Scientist: The target is a type II toxin-antitoxin system HicB family antitoxin from Bacteroidales.

Target sequence: MKTNKTNLLEYKGYYGSVEFDLDSKKLYGQLLGIKGAYIYEGNTLEELENDFKQFVDDYLYDCAHDGVKPQKPNLGSLNVRLKPKTYLMAVREAKREGISLNRYINKAVDSLIGD

Starting minibinder: MSLREYVKLFQRMEIEEAVEEAVRRGGEVEDPEPKEFFARLASAKPDLAQMRVIRAALKEVRAQ

Here is the predicted structure of the unmutated complex.
């Protein structure tokens, strides 16, 4: 069974990536599914996690102060261009299985990730 | 507009848009703090460095 030791941070319903910048030799990340320049960083994973949490808290505070509704992450919805033959085969296979193309694509992606 | 207001506005832009706006406003604004912010953002490369400029400015204005 997969453990939840992922490169994905979560705090108060926001998600963030965990990445490494070779030039600065620092960990960094960006909020996912949110429009804007939302970056946090740290020299260690602990520092990165703390900066992420601080960033989210600051973001929510600023929205409240400005009377602006915080963005909700737009995760799981994207525009994808499939190769024509791949598209037609996927539609055909989804129909054969009695599921939507959307459900079929999710199943295929889940299989690649390994759940 | 104050530096705080500019930084919060720019934070919500796509980074390419923010850089273009910084170049444009850098030639128009005379207040030293916003002008310095626009100059730092406009000169930073690559995208990661540009985002770091915005984040650093946010931390600075919040500490005030």
């Amino acid at each position: 069974m997969k453990t939840n030791k992922t490169n994905l941070l979560e705090y108060k319903g926001y998600y963030g990536s965990v990445e490494f910048d070779l030039d600065s030799k620092k960990l960094y990340g960006q909020l996912l599914g949110i429009k804007g320049a939302y970056i946090y960083e740290g020299n260690t994973l602990e520092e990165l996690e703390n900066d992420f949490k601080q960033f989210v808290d600051d973001y929510l505070y600023d929205c409240a102060h400005d009377g602006v509704k915080p963005q909700k992450p737009n995760l799981g919805s994207l525009n994808v261009r499939l190769k024509p033959k791949t598209y037609l085969m996927a539609v055909r296979e989804a129909k054969r299985e009695g599921i939507s193309l959307n459900r079929y694509i999710n199943k295929a992606v889940d299989s690649l990730i390994g759940d | 507009m104050s530096l705080r207001e500019y930084v919060k506005l720019f934070q919500r832009m796509e980074i390419e848009e923010a850089v273009e706006e910084a170049v444009r406003r850098g030639g128009e604004v005379e207040d030293p703090e916003p002008k310095e912010f626009f100059a730092r953002l406009a000169s930073a490369k690559p995208d990661l460095a540009q985002m770091r400029v915005i984040r650093a400015a946010l931390k600075e204005v919040r500490a005030q």

Colleague: Every structure and binding outcome here is a prediction from modelling, not a measurement.

Scientist: What does p.Arg52Asn do in the binder's fourth helix?

Colleague: It is predicted to bind more weakly than the starting design, which remains the baseline. Arg52 forms salt bridges with the target's Asp21 and Glu41, lies against Glu41 and hydrogen-bonds to Ser24. With asparagine, the binder has no reliable placement. A short, neutral side chain probably cannot span these acidic residues or complement their charge.

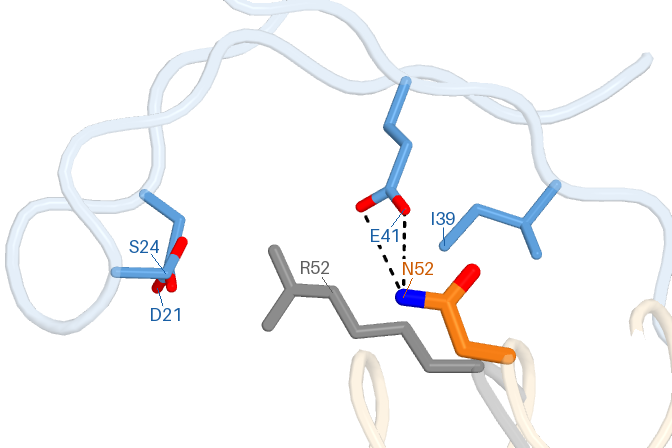
Close-up of p.Arg52Asn, with the old side chain in gray, the new one in orange and target residues Asp21, Ser24, Ile39 and Glu41 in blue. In every panel, a dashed line is a polar contact in that particular model; the text goes by what most predictions agree on, which may be fewer bonds.

Scientist: And p.Met13Leu, in the loop after the first helix?

Colleague: Predicted binding is essentially unchanged, so methionine stays. Met13 only grazes the target's Gly36 and Ala37. Leu13 makes a backbone-to-backbone hydrogen bond with Ala37, but that brings no evident benefit. Either hydrophobic side chain seems acceptable here.

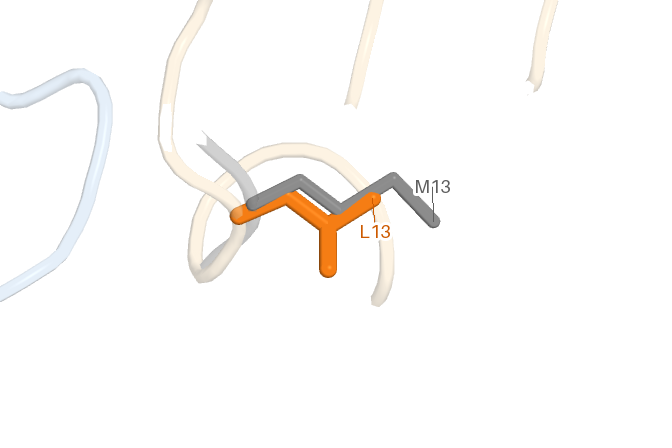
Close-up of p.Met13Leu, with no target residue near enough to be drawn.

Scientist: What about p.Gln11Ile, in the first helix?

Colleague: That variant is predicted to bind more weakly and is set aside. Gln11 rests against the target's Tyr38, and its backbone hydrogen-bonds to the backbone of Ala37. With isoleucine, the binding position becomes uncertain. Isoleucine has the same backbone groups, so I suspect that its branching near the main chain, or its lack of a polar tip, fits this target loop poorly.

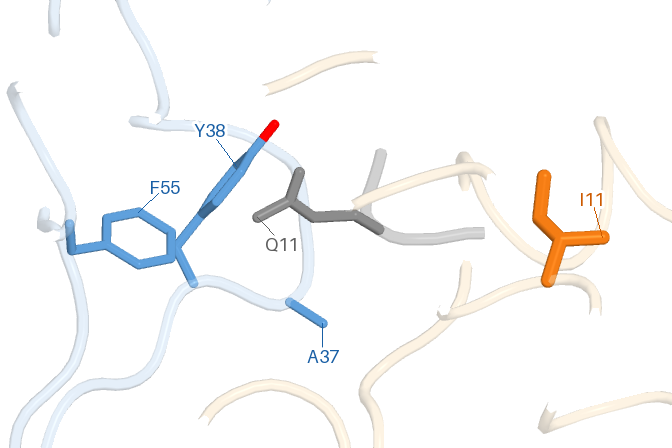
Close-up of p.Gln11Ile laid onto the baseline pose, with target residues Ala37, Tyr38 and Phe55.

Scientist: How does p.Met51Asn fare, in the fourth helix?

Colleague: It is predicted to bind much more weakly, so we keep methionine. Met51 nestles against the target's Gln30 and Ile39, whereas the asparagine variant yields no dependable complex. A flexible, nonpolar chain can mould itself to Ile39. A shorter, polar amide would probably cover that surface less well and be costly to bury.

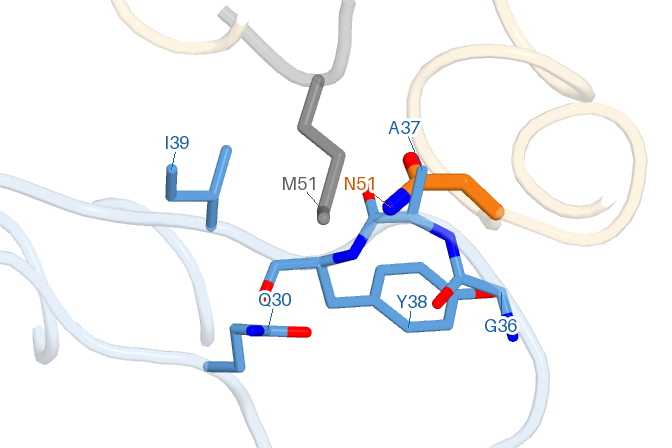
Close-up of p.Met51Asn laid onto the baseline pose, with target residues Gln30, Gly36, Ala37, Tyr38 and Ile39.

Scientist: One turn along that helix, what happens with p.Arg55Glu?

Colleague: Much weaker binding is predicted, and the baseline stands. Arg55 forms a salt bridge with the target's Asp51, hydrogen-bonds to the backbone of Ile39 and leans on Phe55. The glutamate variant cannot be placed with confidence. Reversing the charge would put one acid beside another, likely turning attraction to Asp51 into repulsion.

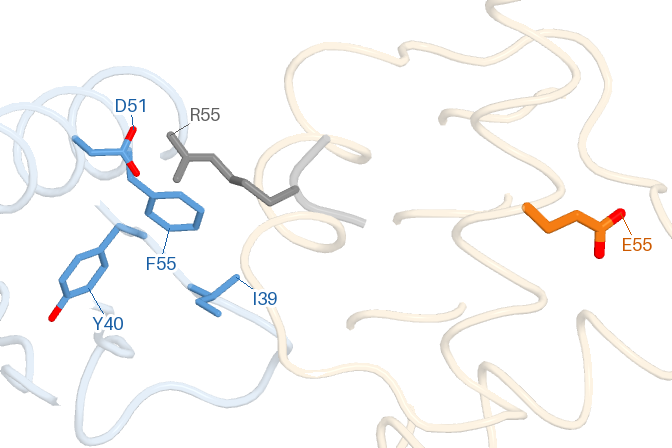
Close-up of p.Arg55Glu laid onto the baseline pose, with target residues Ile39, Tyr40, Asp51 and Phe55.

Scientist: What does p.Lys8Arg do in the first helix?

Colleague: This variant is predicted to bind more tightly and becomes the baseline. Lys8 makes a salt bridge with the target's Asp66. Arg8 keeps it and also settles against Asp62, while the binder's Arg4 gains its own salt bridge to Asp66. Arginine's broad, flat charged group plausibly covers this acidic helix better than lysine's small tip.

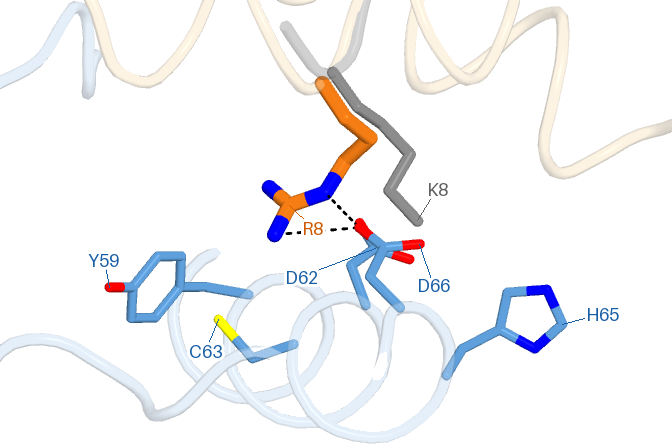
Close-up of p.Lys8Arg with target residues Tyr59, Asp62, Cys63, His65 and Asp66.

Scientist: And p.Leu58Tyr, in the fourth helix?

Colleague: It is predicted to bind about as well as the baseline, so leucine stays. Leu58 just brushes the target's Asp62, while Tyr58 lies against Asp58 and Asp62 and hydrogen-bonds to the latter. Elsewhere on the binder, Met13 gains a backbone hydrogen bond to Ala37, Arg55 meets Ile39 and Lys59 pairs with Asp51. However, Arg4 loses its salt bridges to Asp62 and Asp66, so the gains and losses may cancel.

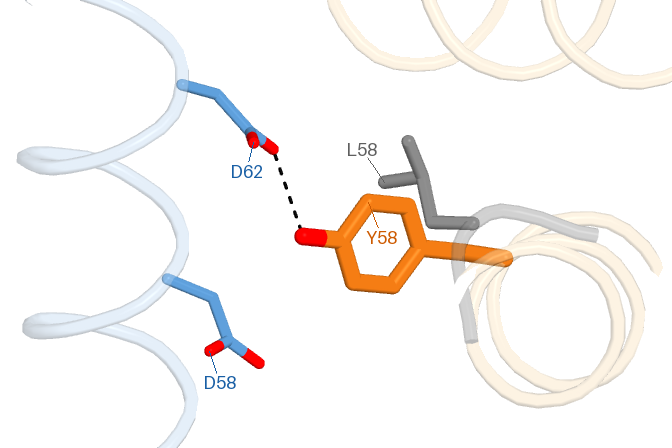
Close-up of p.Leu58Tyr with target residues Asp58 and Asp62.

Scientist: Back at binder position 52, what about p.Arg52Met?

Colleague: The prediction is for much weaker binding, and arginine is retained. No convincing pose emerges to replace the one in which Arg52 engages the target's Asp21, Glu41 and Ser24. Methionine offers much of arginine's length without its charge or hydrogen-bond donors. Taken with the asparagine variant, this suggests that neither length nor polarity alone is enough.

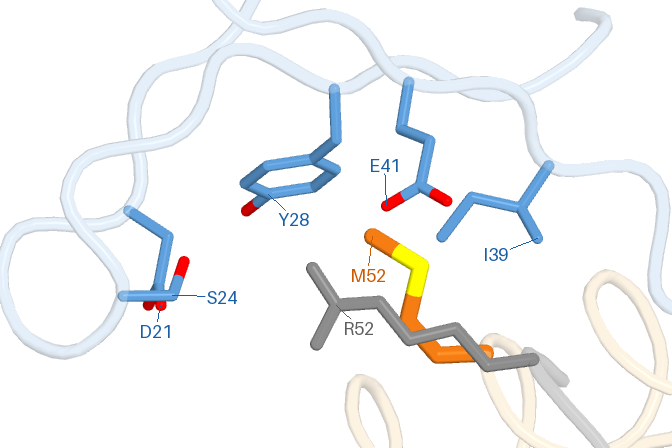
Close-up of p.Arg52Met with target residues Asp21, Ser24, Tyr28, Ile39 and Glu41.

Scientist: How about p.Leu48Ile, also in the fourth helix?

Colleague: Tighter binding is predicted, and the edit joins Arg8 in the baseline. Both side chains sit against the target's Asp21, Tyr28 and Ile39. The binder's Met13 gains a backbone hydrogen bond to Ala37, though that bond also appears in variants with unchanged predicted binding. Isoleucine's shape may fit this largely hydrophobic patch better, but the contacts do not really explain the gain.

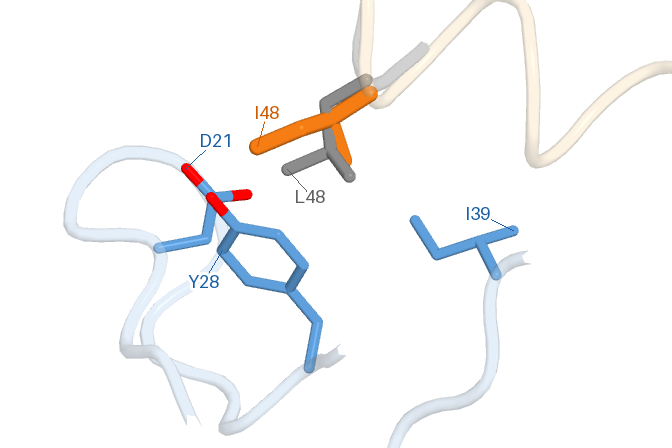
Close-up of p.Leu48Ile with target residues Asp21, Tyr28 and Ile39.

Scientist: What does p.Arg62His do, near the end of that helix?

Colleague: It is predicted to bind much more weakly, so it is dropped. Arg62 lies along the target's Asp58 and forms salt bridges with Asp58 and Asp62. His62 still touches Asp58 and hydrogen-bonds to Asp62, but those salt bridges vanish. The binder's Arg4 also loses its bridge to Asp66, although Lys59 gains one to Asp51. Histidine is shorter and mostly uncharged at neutral pH, which probably makes it a poor partner for these acids.

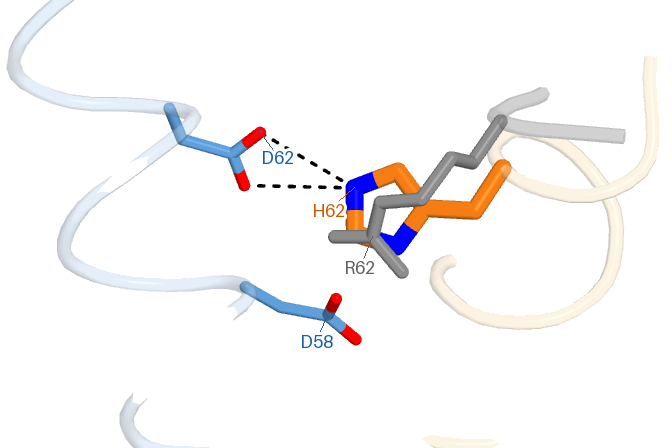
Close-up of p.Arg62His with target residues Asp58 and Asp62.

Scientist: And p.Arg8Gln, in the first helix?

Colleague: That one is predicted to bind far more weakly, and Arg8 remains. Glutamine keeps arginine's contact with the target's Asp62 and adds a hydrogen bond to it, but gives up the salt bridge to Asp66. The binder's Arg4 loses its bridge to Asp66 too. Across lysine, arginine and glutamine, positive charge looks like the main requirement here, with arginine's shape a further advantage.

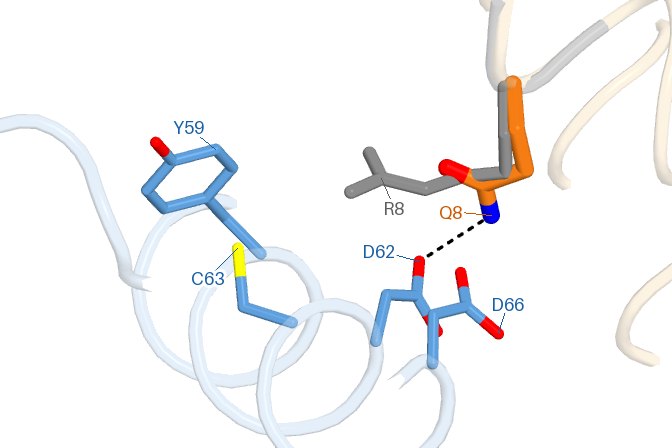
Close-up of p.Arg8Gln with target residues Tyr59, Asp62, Cys63 and Asp66.

Scientist: What happens with p.Arg55Lys, in the fourth helix?

Colleague: Predicted binding hardly moves, and the baseline keeps arginine. Lysine preserves the salt bridge to the target's Asp51 and the contact with Phe55. It rests against Ile39 instead of hydrogen-bonding to its backbone. Set beside the glutamate variant, this suggests that a positive charge on a long chain matters more than that particular hydrogen bond.

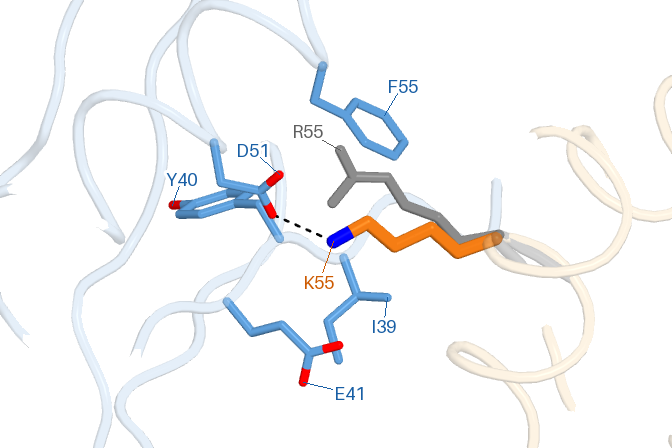
Close-up of p.Arg55Lys with target residues Ile39, Tyr40, Glu41, Asp51 and Phe55.

Scientist: What about p.Glu14Gln, in the loop after the first helix?

Colleague: It is predicted to bind much more weakly and is not kept. Glu14 lies against the target's Lys35, and with glutamine the complex is no longer reliably modelled. The side chains are nearly the same size, which points to the lost negative charge. Attraction to Lys35 is plausible, although Glu14 shows no salt bridge to it.

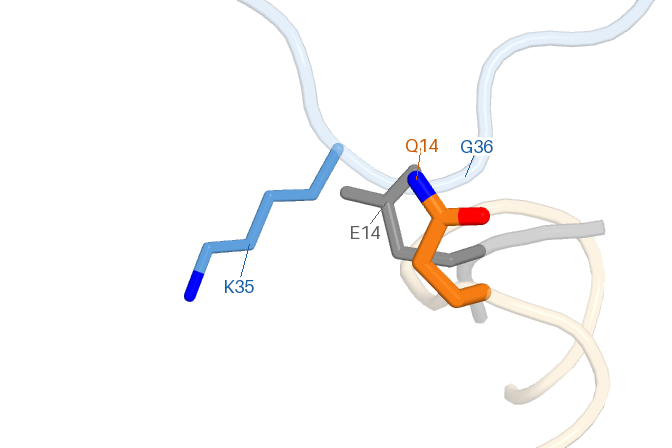
Close-up of p.Glu14Gln with target residues Lys35 and Gly36.

Scientist: How does p.Ile54Asp fare, in the fourth helix?

Colleague: Far weaker binding is predicted, so isoleucine stays. Ile54 only skims the target's Ala37, yet aspartate leaves the binder without a trustworthy pose. Losing so slight a contact hardly explains that. A negative charge may be unwelcome near this mostly acidic target surface, or aspartate may destabilise the binder's helix.

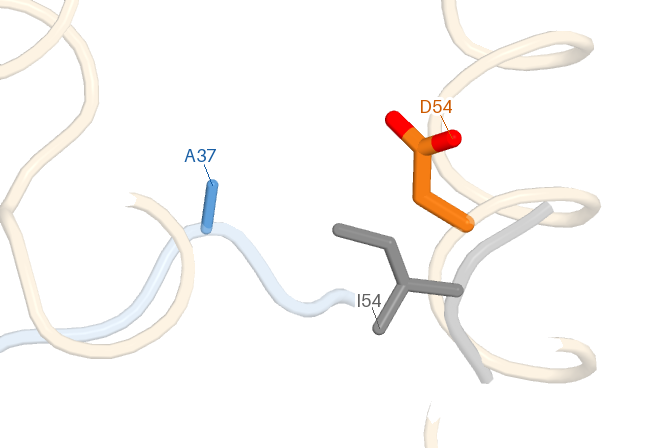
Close-up of p.Ile54Asp with target residue Ala37.

Scientist: And p.Arg4Asn, early in the first helix?

Colleague: This variant is predicted to bind much more weakly, leaving the baseline as it is. Arg4 forms salt bridges with the target's Asp62 and Asp66, and both rests on and hydrogen-bonds to His65. Asn4 makes no lasting contact with the target. It is presumably too short to reach, and it has no charge to attract the aspartates.

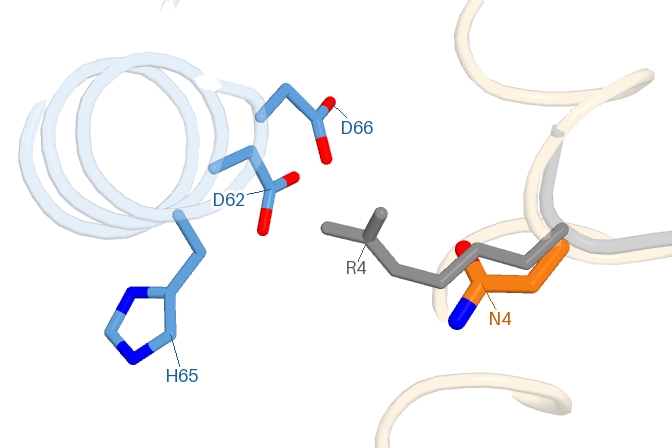
Close-up of p.Arg4Asn with target residues Asp62, His65 and Asp66.

Scientist: Returning to the loop, what does p.Glu14Leu do?

Colleague: The predicted binding is much weaker, so glutamate is kept. Where Glu14 sits against the target's Lys35, leucine might offer a nonpolar surface to the lysine's carbon chain, but the variant has no well-defined placement. Both a polar and a hydrophobic neutral replacement fare poorly, which strengthens the inference that the negative charge matters.

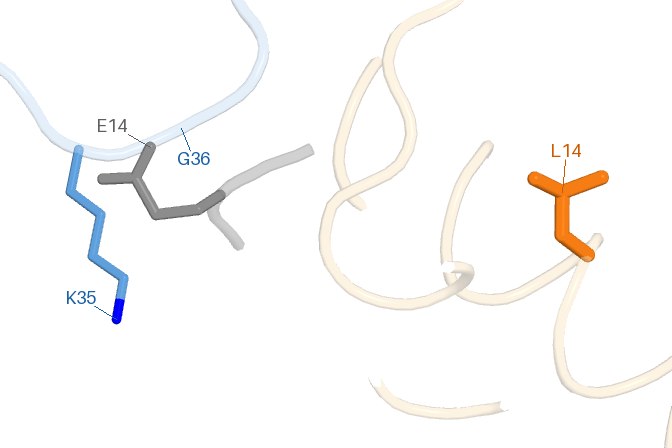
Close-up of p.Glu14Leu laid onto the baseline pose, with target residues Lys35 and Gly36.

Scientist: What about p.Ile54His, in the fourth helix?

Colleague: It is predicted to bind more tightly and becomes the baseline. Isoleucine scarcely reaches the target's Ala37, whereas His54 sits against Tyr38. The binder's Phe10 gains a hydrogen bond from its backbone to Tyr38, and Gln11 gains contact with Ala37 and another hydrogen bond to its backbone. Meanwhile, the binder's Met13 loses its backbone bond to Ala37, and Met51 loses touch with that residue. Histidine's ring probably suits the tyrosine and helps reseat this target loop, without bringing aspartate's negative charge.

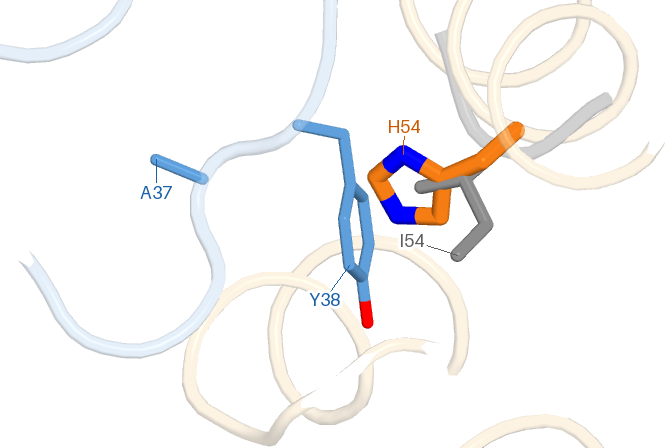
Close-up of p.Ile54His with target residues Ala37 and Tyr38.

Scientist: Which design is best overall?

Colleague: The one carrying p.Lys8Arg+p.Leu48Ile+p.Ile54His. It is predicted to bind much more tightly than the starting design, and its interface is modelled with confidence.

Final sequence: MSLREYVRLFQRMEIEEAVEEAVRRGGEVEDPEPKEFFARLASAKPDIAQMRVHRAALKEVRAQ

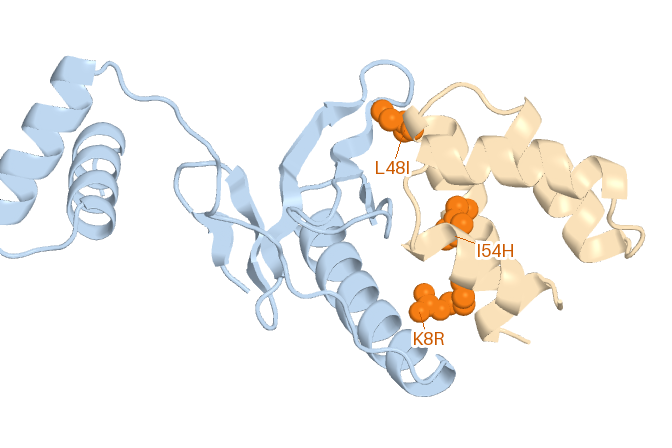
The whole final complex, with the target in pale blue, the binder in pale orange and the side chains that differ from the start as orange spheres.

Scientist: So what does this target want from a binder?

Colleague: The predictions favor long, positively charged side chains facing its acids. On the binder, Arg4, Arg8 and the untested Arg12 gather around the target's Asp66, Arg62 pairs with Asp58 and Asp62, and Arg52 with Asp21 and Glu41. Binder position 55 accepts arginine or lysine opposite Asp51.

Between those charged patches, they favor a close fit: Ile48 against the target's Tyr28, Met51 against Ile39, and His54 and Gln11 around Ala37 and Tyr38. Beside the target's Lys35, they favor glutamate at binder position 14.

The edits to avoid are those that neutralise the arginines or Glu14, put an acid at binder position 54 or 55, or replace Met51 with a small polar residue or Gln11 with isoleucine. Binder positions 13 and 58 tolerate the replacements tried, but their extra contacts bring no predicted gain.